How does an antibody grip a patch where exposed aromatic rings sit among serines and charged side chains? The rings offer surface to bury, but each polar group covered along with them needs a partner to replace water. That is the problem at this site on a peptidase inhibitor family I36 protein from Nonomuraea.

Target sequence: MGKFGKAALAAVVSGAALAASCASPAQAATGTETSSAAAAECYASSGNLYCGNAANALIYASAGYTKPGGNPETVVDRLLTTFSYFKCYVSGQRHGGGNSIWYYTYGDVNGRWGYVAAVNVWTSTDPYPGVAHC

Starting Fv: VH: QVQLQESGPGLVKPSETLSLTCTVSGFSISNDDYHWVRQAPGKGLEWLGVIDSSGSTKYNTPFTSRLTISVDTSKNQFSLKLSSVTAADTAVYYCARQDSTFDEHWGQGTLVTVSS VL: EIVLTQSPDFQSVTPKEKVTITCRASQSVYKILHWYQQKPDQSPKLLIKHATTLVSGIPSRFSGSGSGTDFTLTINSLEAEDAATYYCQQELRGIWTFGQGTKLEIK

Predicted complex (target, then binder):
Amino acid sequence: MGKFGKAALAAVVSGAALAASCASPAQAATGTETSSAAAAECYASSGNLYCGNAANALIYASAGYTKPGGNPETVVDRLLTTFSYFKCYVSGQRHGGGNSIWYYTYGDVNGRWGYVAAVNVWTSTDPYPGVAHC
Amino acid sequence: QVQLQESGPGLVKPSETLSLTCTVSGFSISNDDYHWVRQAPGKGLEWLGVIDSSGSTKYNTPFTSRLTISVDTSKNQFSLKLSSVTAADTAVYYCARQDSTFDEHWGQGTLVTVSS
Amino acid sequence: EIVLTQSPDFQSVTPKEKVTITCRASQSVYKILHWYQQKPDQSPKLLIKHATTLVSGIPSRFSGSGSGTDFTLTINSLEAEDAATYYCQQELRGIWTFGQGTKLEIK
């Protein structure tokens, strides 16, 4: 706090040896953060979304992990690149991101179209403002 | 078919404002982006800026102080105004529509000459 | 600011030969890069979107490759009608930048 000027933040009262600086709580340092040059923030353009995504994000045949009846949904492709184009959104099965938004895109392996759960898309809000509903 | 057509004066005097309108026909979509691009004679393509149907704009940095792009959705038109023109602004001006289906539509372009 | 540098600036080519044009971005544009063709006195025409996706109606002799900073447009068997100027264009953050252009002529 006073010792380190704005230390109020840094100290977070933990005081543990600077862990703060390098601490990269796995979560804070893991795939949820944009990398360097990709400090590319999400943006909407012509009703489409351009945004960072999890590496190897799976693309499903429908906006859900399961089909009617409970069987696993088909994975039709995946995103190998980490900044991608998403045409539009739908509401689908609730996912681990705490909402039901899925983005429609095409994959990098076979060019197949399908849905990516918003938890794997680095949007700050879902549905992302300016993106069209499919 | 969607078509774009640029219109406006072909000759503008130095220091005046260049004003062009792009009319979109055949279709009206609220989530399109609309661009202005120019090309000086014998030179490459230069992006000027973009406006979406809500009126939100982005301009190429060299033009931020002189360029205004606007949209009138009720008339299916978007417009360009470039103030304080010089001979360096002589170019063919294109309007282009970028839609959500990977299609792009360009006008045929209109030559604007800046000369006394 | 993202700068796109094409190579070569100009190329004179024999019909039916393979043509390769490169585009290098000053920083990663991921796959958000497009290729245009412009014939004399015509507006630009989109050939390839997102680095590799051929636009409907464009001949299959055109193809694109690359991601990140290095991109290539290939014309597999040049036709006389392909004499034109070719531009790469990036669209990151909705801001367009064009390369300086590559002019192809037929020998």
């Amino acid at each position: 706090m006073g010792k380190f000027g704005k230390a109020a933040l840094a100290a977070v009262v933990s005081g543990a040896a600077l862990a703060a600086s390098c601490a990269s709580p796995a979560q804070a340092a893991t795939g949820t953060e944009t990398s360097s040059a990709a400090a590319a923030e999400c943006y909407a353009s012509s009703g489409n979304l351009y945004c960072g995504n999890a590496a190897n994000a799976l693309i499903y045949a429908s906006a859900g992990y399961t089909k009617p009846g409970g069987n696993p949904e088909t994975v039709v492709d995946r995103l190998l690149t980490t900044f991608s184009y998403f045409k539009c959104y739908v509401s689908g099965q609730r996912h681990g991101g705490g909402n039901s938004i899925w983005y429609y895109t095409y994959g990098d392996v076979n060019g197949r179209w399908g849905y990516v759960a918003a938890v794997n898309v680095w949007t700050s809000t879902d549905p992302y403002p300016g993106v069209a509903h499919c | 078919q969607v078509q774009l057509q640029e219109s406006g004066p072909g000759l503008v005097k130095p220091s005046e404002t260049l004003s062009l309108t792009c009319t979109v026909s055949g279709f009206s979509i609220s989530n399109d982006d609309y661009h202005w691009v120019r090309q000086a004679p014998g030179k490459g393509l230069e992006w000027l800026g973009v406006i979406d149907s809500s009126g939100s704009t982005k301009y190429n940095t060299p033009f931020t102080s002189r360029l205004t792009i606007s949209v009138d959705t009720s008339k299916n038109q978007f417009s360009l105004k470039l103030s304080s023109v010089t001979a360096a602004d002589t170019a063919v001006y294109y309007c282009a529509r970028q839609d959500s289906t990977f299609d792009e539509h360009w006008g045929q372009g209109t030559l604007v000459t800046v000369s006394s | 600011e993202i700068v796109l540098t094409q190579s070569p600036d100009f190329q004179s080519v024999t019909p039916k030969e393979k043509v390769t044009i490169t585009c290098r971005a000053s920083q990663s544009v991921y796959k958000i890069l497009h290729w245009y063709q412009q014939k004399p006195d015509q507006s630009p025409k989109l050939l390839i979107k997102h680095a590799t996706t051929l636009v409907s109606g464009i001949p299959s002799r055109f193809s694109g490759s690359g991601s990140g900073t290095d991109f290539t447009l290939t014309i597999n068997s040049l036709e006389a009608e392909d004499a034109a100027t070719y531009y790469c264009q990036q669209e990151l953050r909705g801001i367009w930048t064009f390369g300086q252009g590559t002019k192809l002529e037929i020998k």

All structures and changes in binding here come from computation, not measurement. H: and L: mark the antibody's heavy and light chains, and unprefixed residues are the target's. Numbering is sequential along each chain.

At the start, H:Phe102 lies against Tyr85, Tyr106 and Trp113, while L:Tyr30, L:Ile32 and L:Leu92 gather around Phe83. L:Lys31 forms a salt bridge with Asp108, as L:Arg93 does with Glu41, and H:Asp33 hydrogen-bonds to Ser45. Each round is compared with the parent, the best design so far.

In round 1, H:Tyr34Leu + H:Thr101Asn leaves the antibody's predicted hold tighter than the parent's. Position 34 in CDR-H1 has no steady target contact before or after. In CDR-H3, the threonine has none either, but asparagine hydrogen-bonds to Lys87, and L:Lys31 gains a bond to Ser84. An amide oxygen suits a lysine, so this is a plausible source of the gain, though the mutations are not separated. Both carry forward.

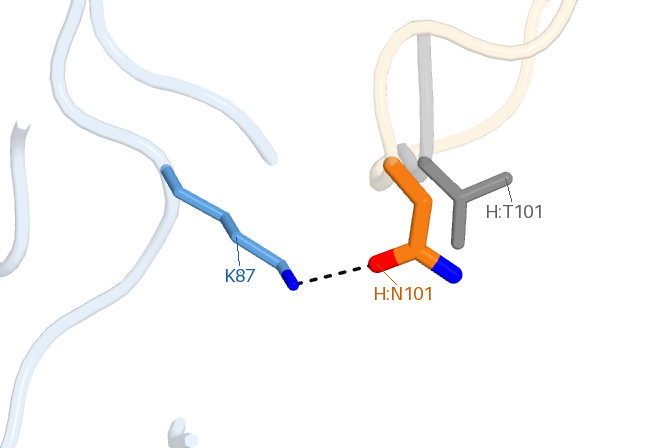
H:Thr101Asn beside Lys87, with the old side chain gray, the new one orange and the target residue blue. These views use one predicted model apiece and draw its polar contacts as dashes; a bond that most other predictions lack is treated as absent in the text.

If round 2's L:Ile32Met is tested, it is expected to come out far behind the parent. This CDR-L1 isoleucine rests against Tyr50 and Phe83, whereas the methionine variant cannot be placed reliably on the target. A compact, branched side chain may fit these rings better than a long, flexible one.

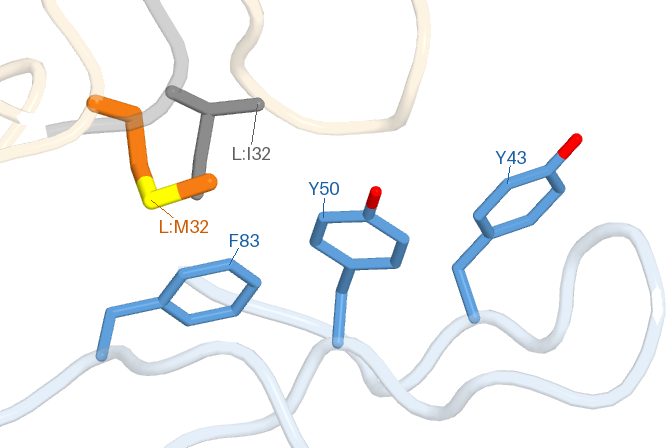
L:Ile32Met with Tyr43, Tyr50 and Phe83.

With L:Gly94Gln present in round 3, the hold is predicted to stay about level. The CDR-L3 glycine only grazes Tyr43. Glutamine reaches over to pack against Ser45, and neighboring L:Arg93 adds contacts with Tyr43 and the Glu41 backbone. These bring no clear benefit, so glycine stays.

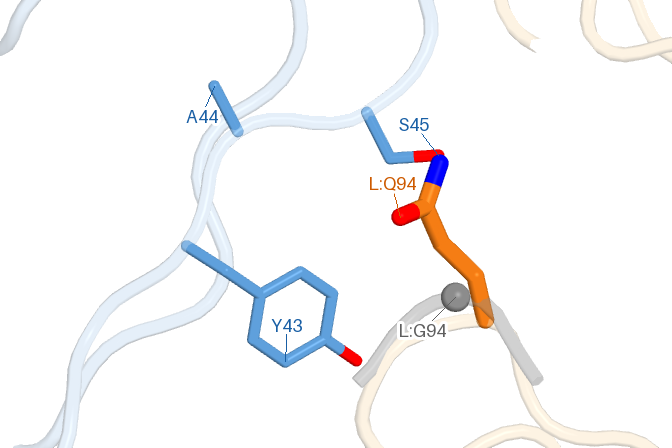
L:Gly94Gln near Tyr43, Ala44 and Ser45.

In round 4, computed binding after L:Tyr30Phe + L:Gly94Phe is much weaker. In the parent, L:Tyr30 leans on Phe83 and hydrogen-bonds to the Ala37 backbone, while L:Gly94 hardly meets Tyr43. The variant has no dependable binding geometry. Either the missing hydroxyl or a bulky ring in place of glycine could be responsible, and neither mutation is kept.

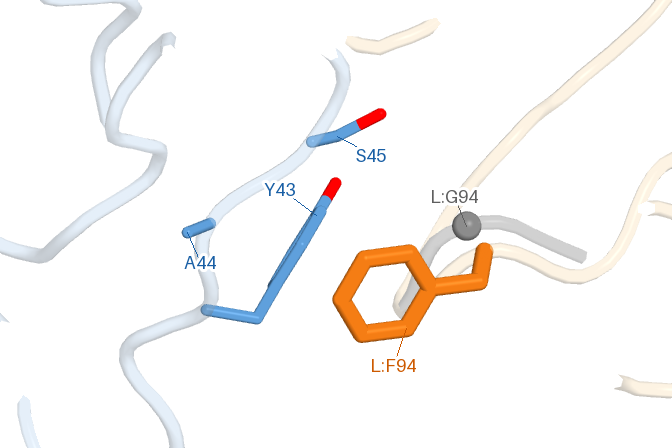
L:Gly94Phe overlaid on the parent's pose, with Tyr43, Ala44 and Ser45.

Round 5's L:Glu91Asp + L:Arg93Lys leaves the modelled hold looser than the parent's. The backbone of L:Glu91 hydrogen-bonds to Tyr43, which aspartate merely brushes. Lysine keeps arginine's backbone bond to Tyr43 and adds packing there. Elsewhere H:Asp33 gains a bond to Ser46, but L:Thr53 loses its bond to Tyr106 and L:Leu92 comes off Phe83. Both charges are conserved, so reach or shape probably matters at one or both positions.

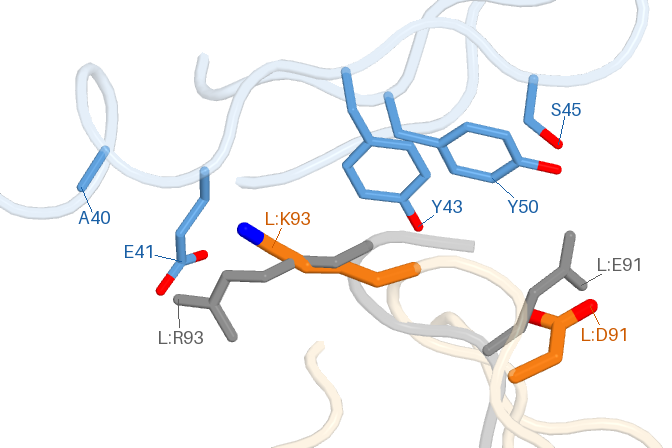
L:Glu91Asp + L:Arg93Lys among Glu41, Tyr43, Ser45 and Tyr50.

Put to the test, round 6's L:Glu91Pro is predicted to fall behind the parent. The backbone bond to Tyr43 fades to a glancing contact, although L:Arg93 picks up contacts with Glu41 and Tyr43. Proline removes the carboxylate and the backbone NH and restricts the loop, any of which might explain the cost.

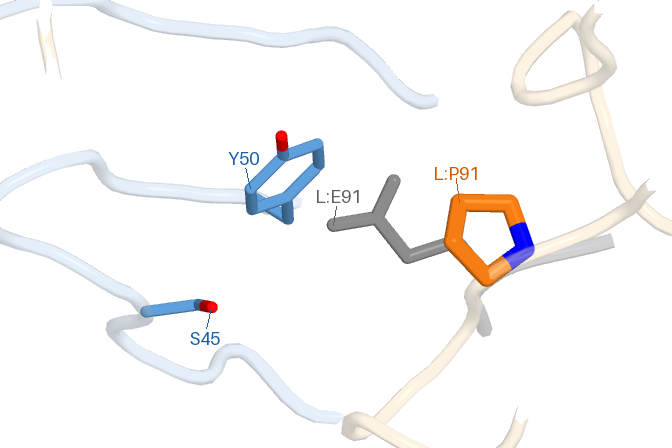
L:Glu91Pro with Ser45 and Tyr50.

With L:Gly94Asp in place for round 7, the predicted grip holds roughly steady. Aspartate makes a hydrogen bond to Ser45 that glycine lacks, H:Asp33 adds one to Ser46, and L:Arg93 again engages Glu41 and Tyr43. Meanwhile L:Glu91 loses its Tyr43 bond and L:Leu92 leaves Phe83. The changes may cancel, and losing that Tyr43 bond need not be costly. Glycine stays.

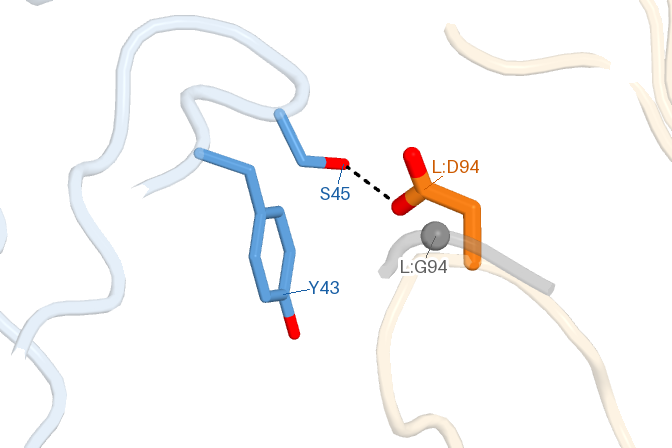
L:Gly94Asp beside Tyr43 and Ser45.

Predicted binding after round 8's H:Asp32Met + L:Tyr30Trp is weaker. Either residue at heavy position 32 just skims Ser46. Tryptophan keeps the Phe83 contact and spreads onto Ser35 and Ala39, but gives up the Ala37 bond. L:Lys31 also loses its bond to Ser84, and L:Ile32 comes off Phe83. The larger ring may disturb its CDR-L1 neighbors, though the methionine could share the blame.

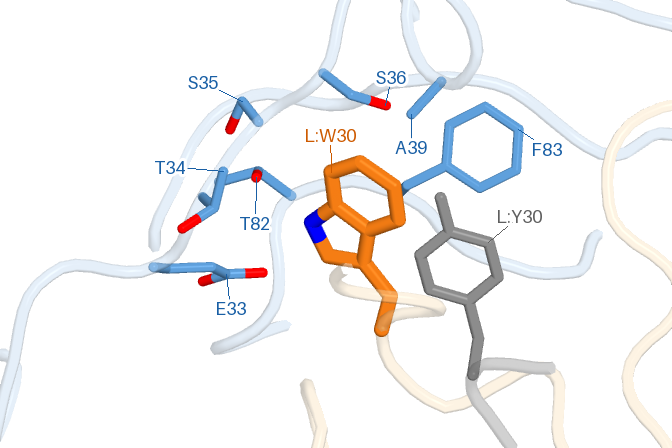
L:Tyr30Trp with target residues including Ser35, Ala39 and Phe83.

In round 9, L:His50Tyr + L:Arg93Lys leaves the computed hold far looser than the parent's. The CDR-L2 histidine hydrogen-bonds to Tyr50 and Tyr106 and nestles against Tyr50 and Tyr85, while the arginine's backbone bonds to Tyr43. No trustworthy complex emerges for the variant. A tyrosine may crowd this aromatic cluster, but the lysine, also present in round 5, cannot be cleared.

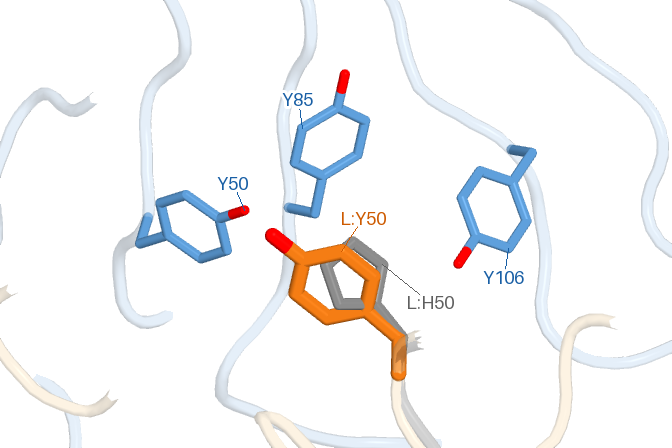
L:His50Tyr overlaid on the parent's pose, with Tyr50, Tyr85 and Tyr106.

If tested, round 10's L:Thr52Lys is expected to come out ahead of the parent. Threonine makes no lasting contact from this CDR-L2 position, but the longer lysine hydrogen-bonds to the Asp108 backbone, and its charge probably suits the nearby acid. H:Phe102 adds packing against Asn48 and Lys87, as L:Lys31 does against Tyr85, while L:His50 and L:Thr53 lose their bonds to Tyr106. The lysine joins the parent.

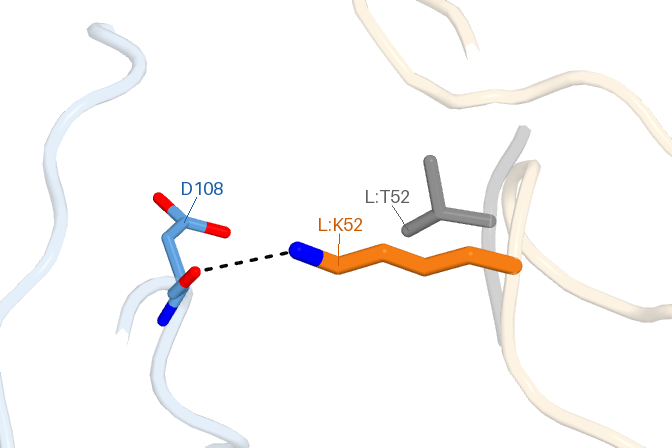
L:Thr52Lys next to Asp108.

Given H:Ser100Tyr in round 11, the hold is predicted to loosen. Both residues bond to Asn48 through their backbone, and the ring adds packing against Gly47, Lys87 and Ala132. However, H:Phe102 slips off Asn48 and L:Lys31 off Tyr85. The added bulk seems to cost more in existing contacts than it earns.

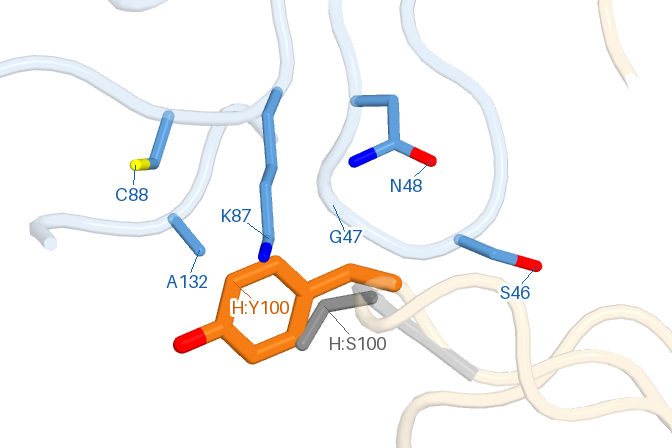
H:Ser100Tyr with Gly47, Asn48, Lys87 and Ala132.

In round 12, modelled binding after L:Glu91Gln is much weaker. The parent's contact here is the backbone bond to Tyr43, which glutamine could in principle keep, yet the variant finds no convincing placement. That contact does not explain the result. Read alongside aspartate and proline, it suggests that both charge and length matter.

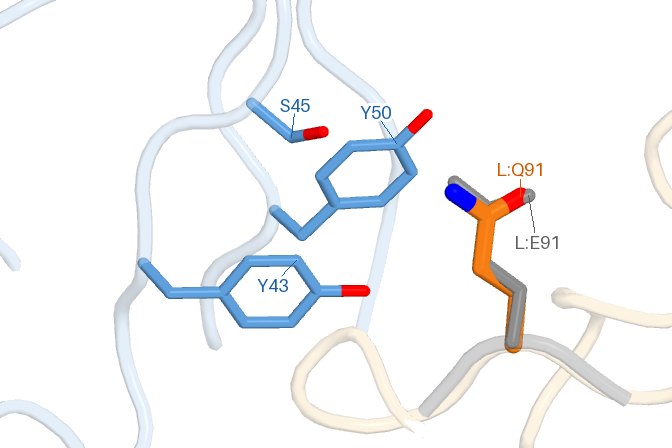
L:Glu91Gln near Tyr43, Ser45 and Tyr50.

Round 13's H:Asp99Asn leaves the predicted hold far looser than the parent's. Aspartate only grazes Ser46 and Asn48, and asparagine only Asn48. The larger change is at H:Phe102, which loses Asn48, Lys87 and Trp113, although H:Asp33 gains a bond to Ser46 and L:His50 regains Tyr106. The carboxylate may help shape CDR-H3 so that the phenylalanine seats properly.

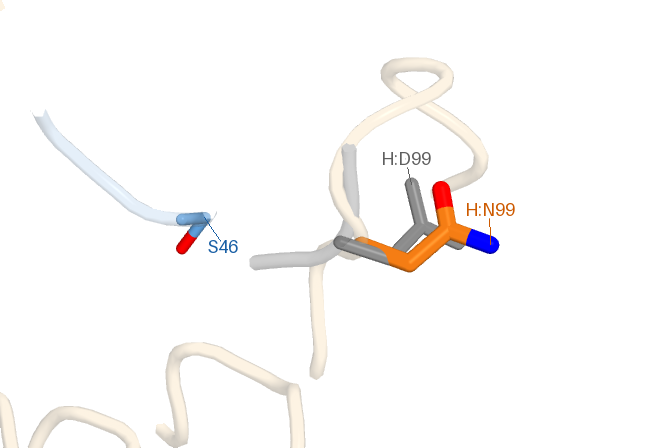
H:Asp99Asn beside Ser46.

Tested against the parent, round 14's H:Glu104Ile is predicted to come out ahead. Neither side chain makes steady contact with the target. Elsewhere, the H:Ser100 backbone gains a bond to Lys87 and H:Phe102 reaches Tyr50. L:Glu91 trades its Tyr43 bond for one to Tyr50, which loses its bond with L:His50. The benefit looks indirect, perhaps through CDR-H3 conformation or the removal of a charge. Isoleucine carries forward.

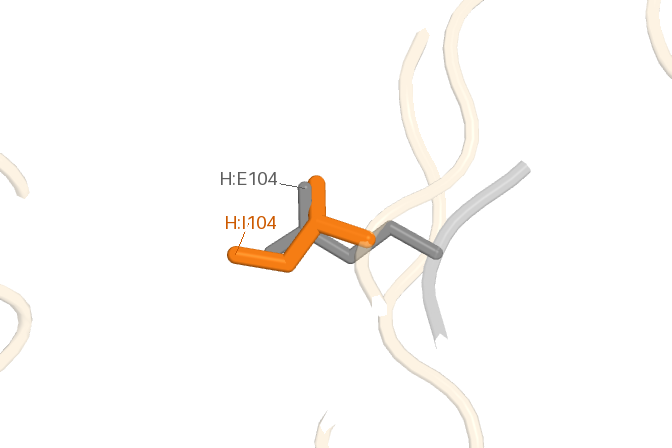
H:Glu104Ile, with no target residue close enough to draw.

With H:Ser100Asp + L:Tyr30Asp present in round 15, the hold is expected to loosen sharply. The parent's serine bonds through its backbone to Asn48 and Lys87, and its tyrosine covers Phe83. The variant's position on the target is too uncertain to read. A carboxylate is a poor substitute for a ring against Phe83, but either mutation could contribute, and neither is kept.

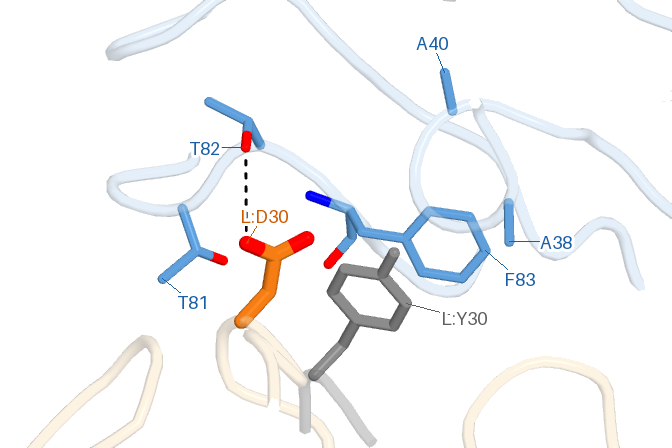
L:Tyr30Asp with Ala38, Ala40, Thr81, Thr82 and Phe83.

The best design overall is H:Tyr34Leu + H:Thr101Asn + H:Glu104Ile + L:Thr52Lys. It is predicted to bind far better than the start, with a confidently modelled interface.

Final Fv: VH: QVQLQESGPGLVKPSETLSLTCTVSGFSISNDDLHWVRQAPGKGLEWLGVIDSSGSTKYNTPFTSRLTISVDTSKNQFSLKLSSVTAADTAVYYCARQDSNFDIHWGQGTLVTVSS VL: EIVLTQSPDFQSVTPKEKVTITCRASQSVYKILHWYQQKPDQSPKLLIKHAKTLVSGIPSRFSGSGSGTDFTLTINSLEAEDAATYYCQQELRGIWTFGQGTKLEIK

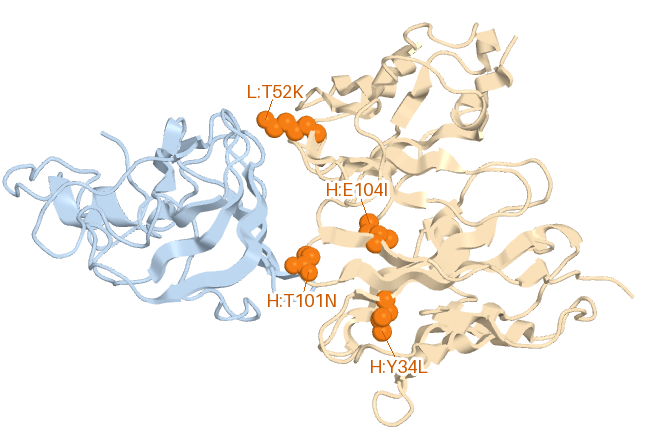
The final complex, with the target pale blue, the antibody pale orange and side chains that differ from the start as orange spheres.

The predictions favor a binder that covers the target's aromatic strands with closely fitted side chains: H:Phe102 against Tyr50, Tyr85 and Trp113, branched L:Ile32 against Tyr50 and Phe83, L:Tyr30 on Phe83, and compact L:His50 on Tyr85. Around them, they favor lysines at L:31 and L:52 facing Asp108, an amide at H:101 for Lys87, H:Asp33 at Ser45, and L:Arg93 by Glu41 and Tyr43. The acids L:Glu91 and H:Asp99 are worth preserving, whereas H:104 does better as isoleucine, and L:94 tolerates glutamine or aspartate without clear gain.

They argue against swapping those preserved acids for amides, putting methionine at L:32, or adding a large ring at H:100. On this surface, an extra contact is a poor guide to predicted binding unless you also check what happens to the packing around it.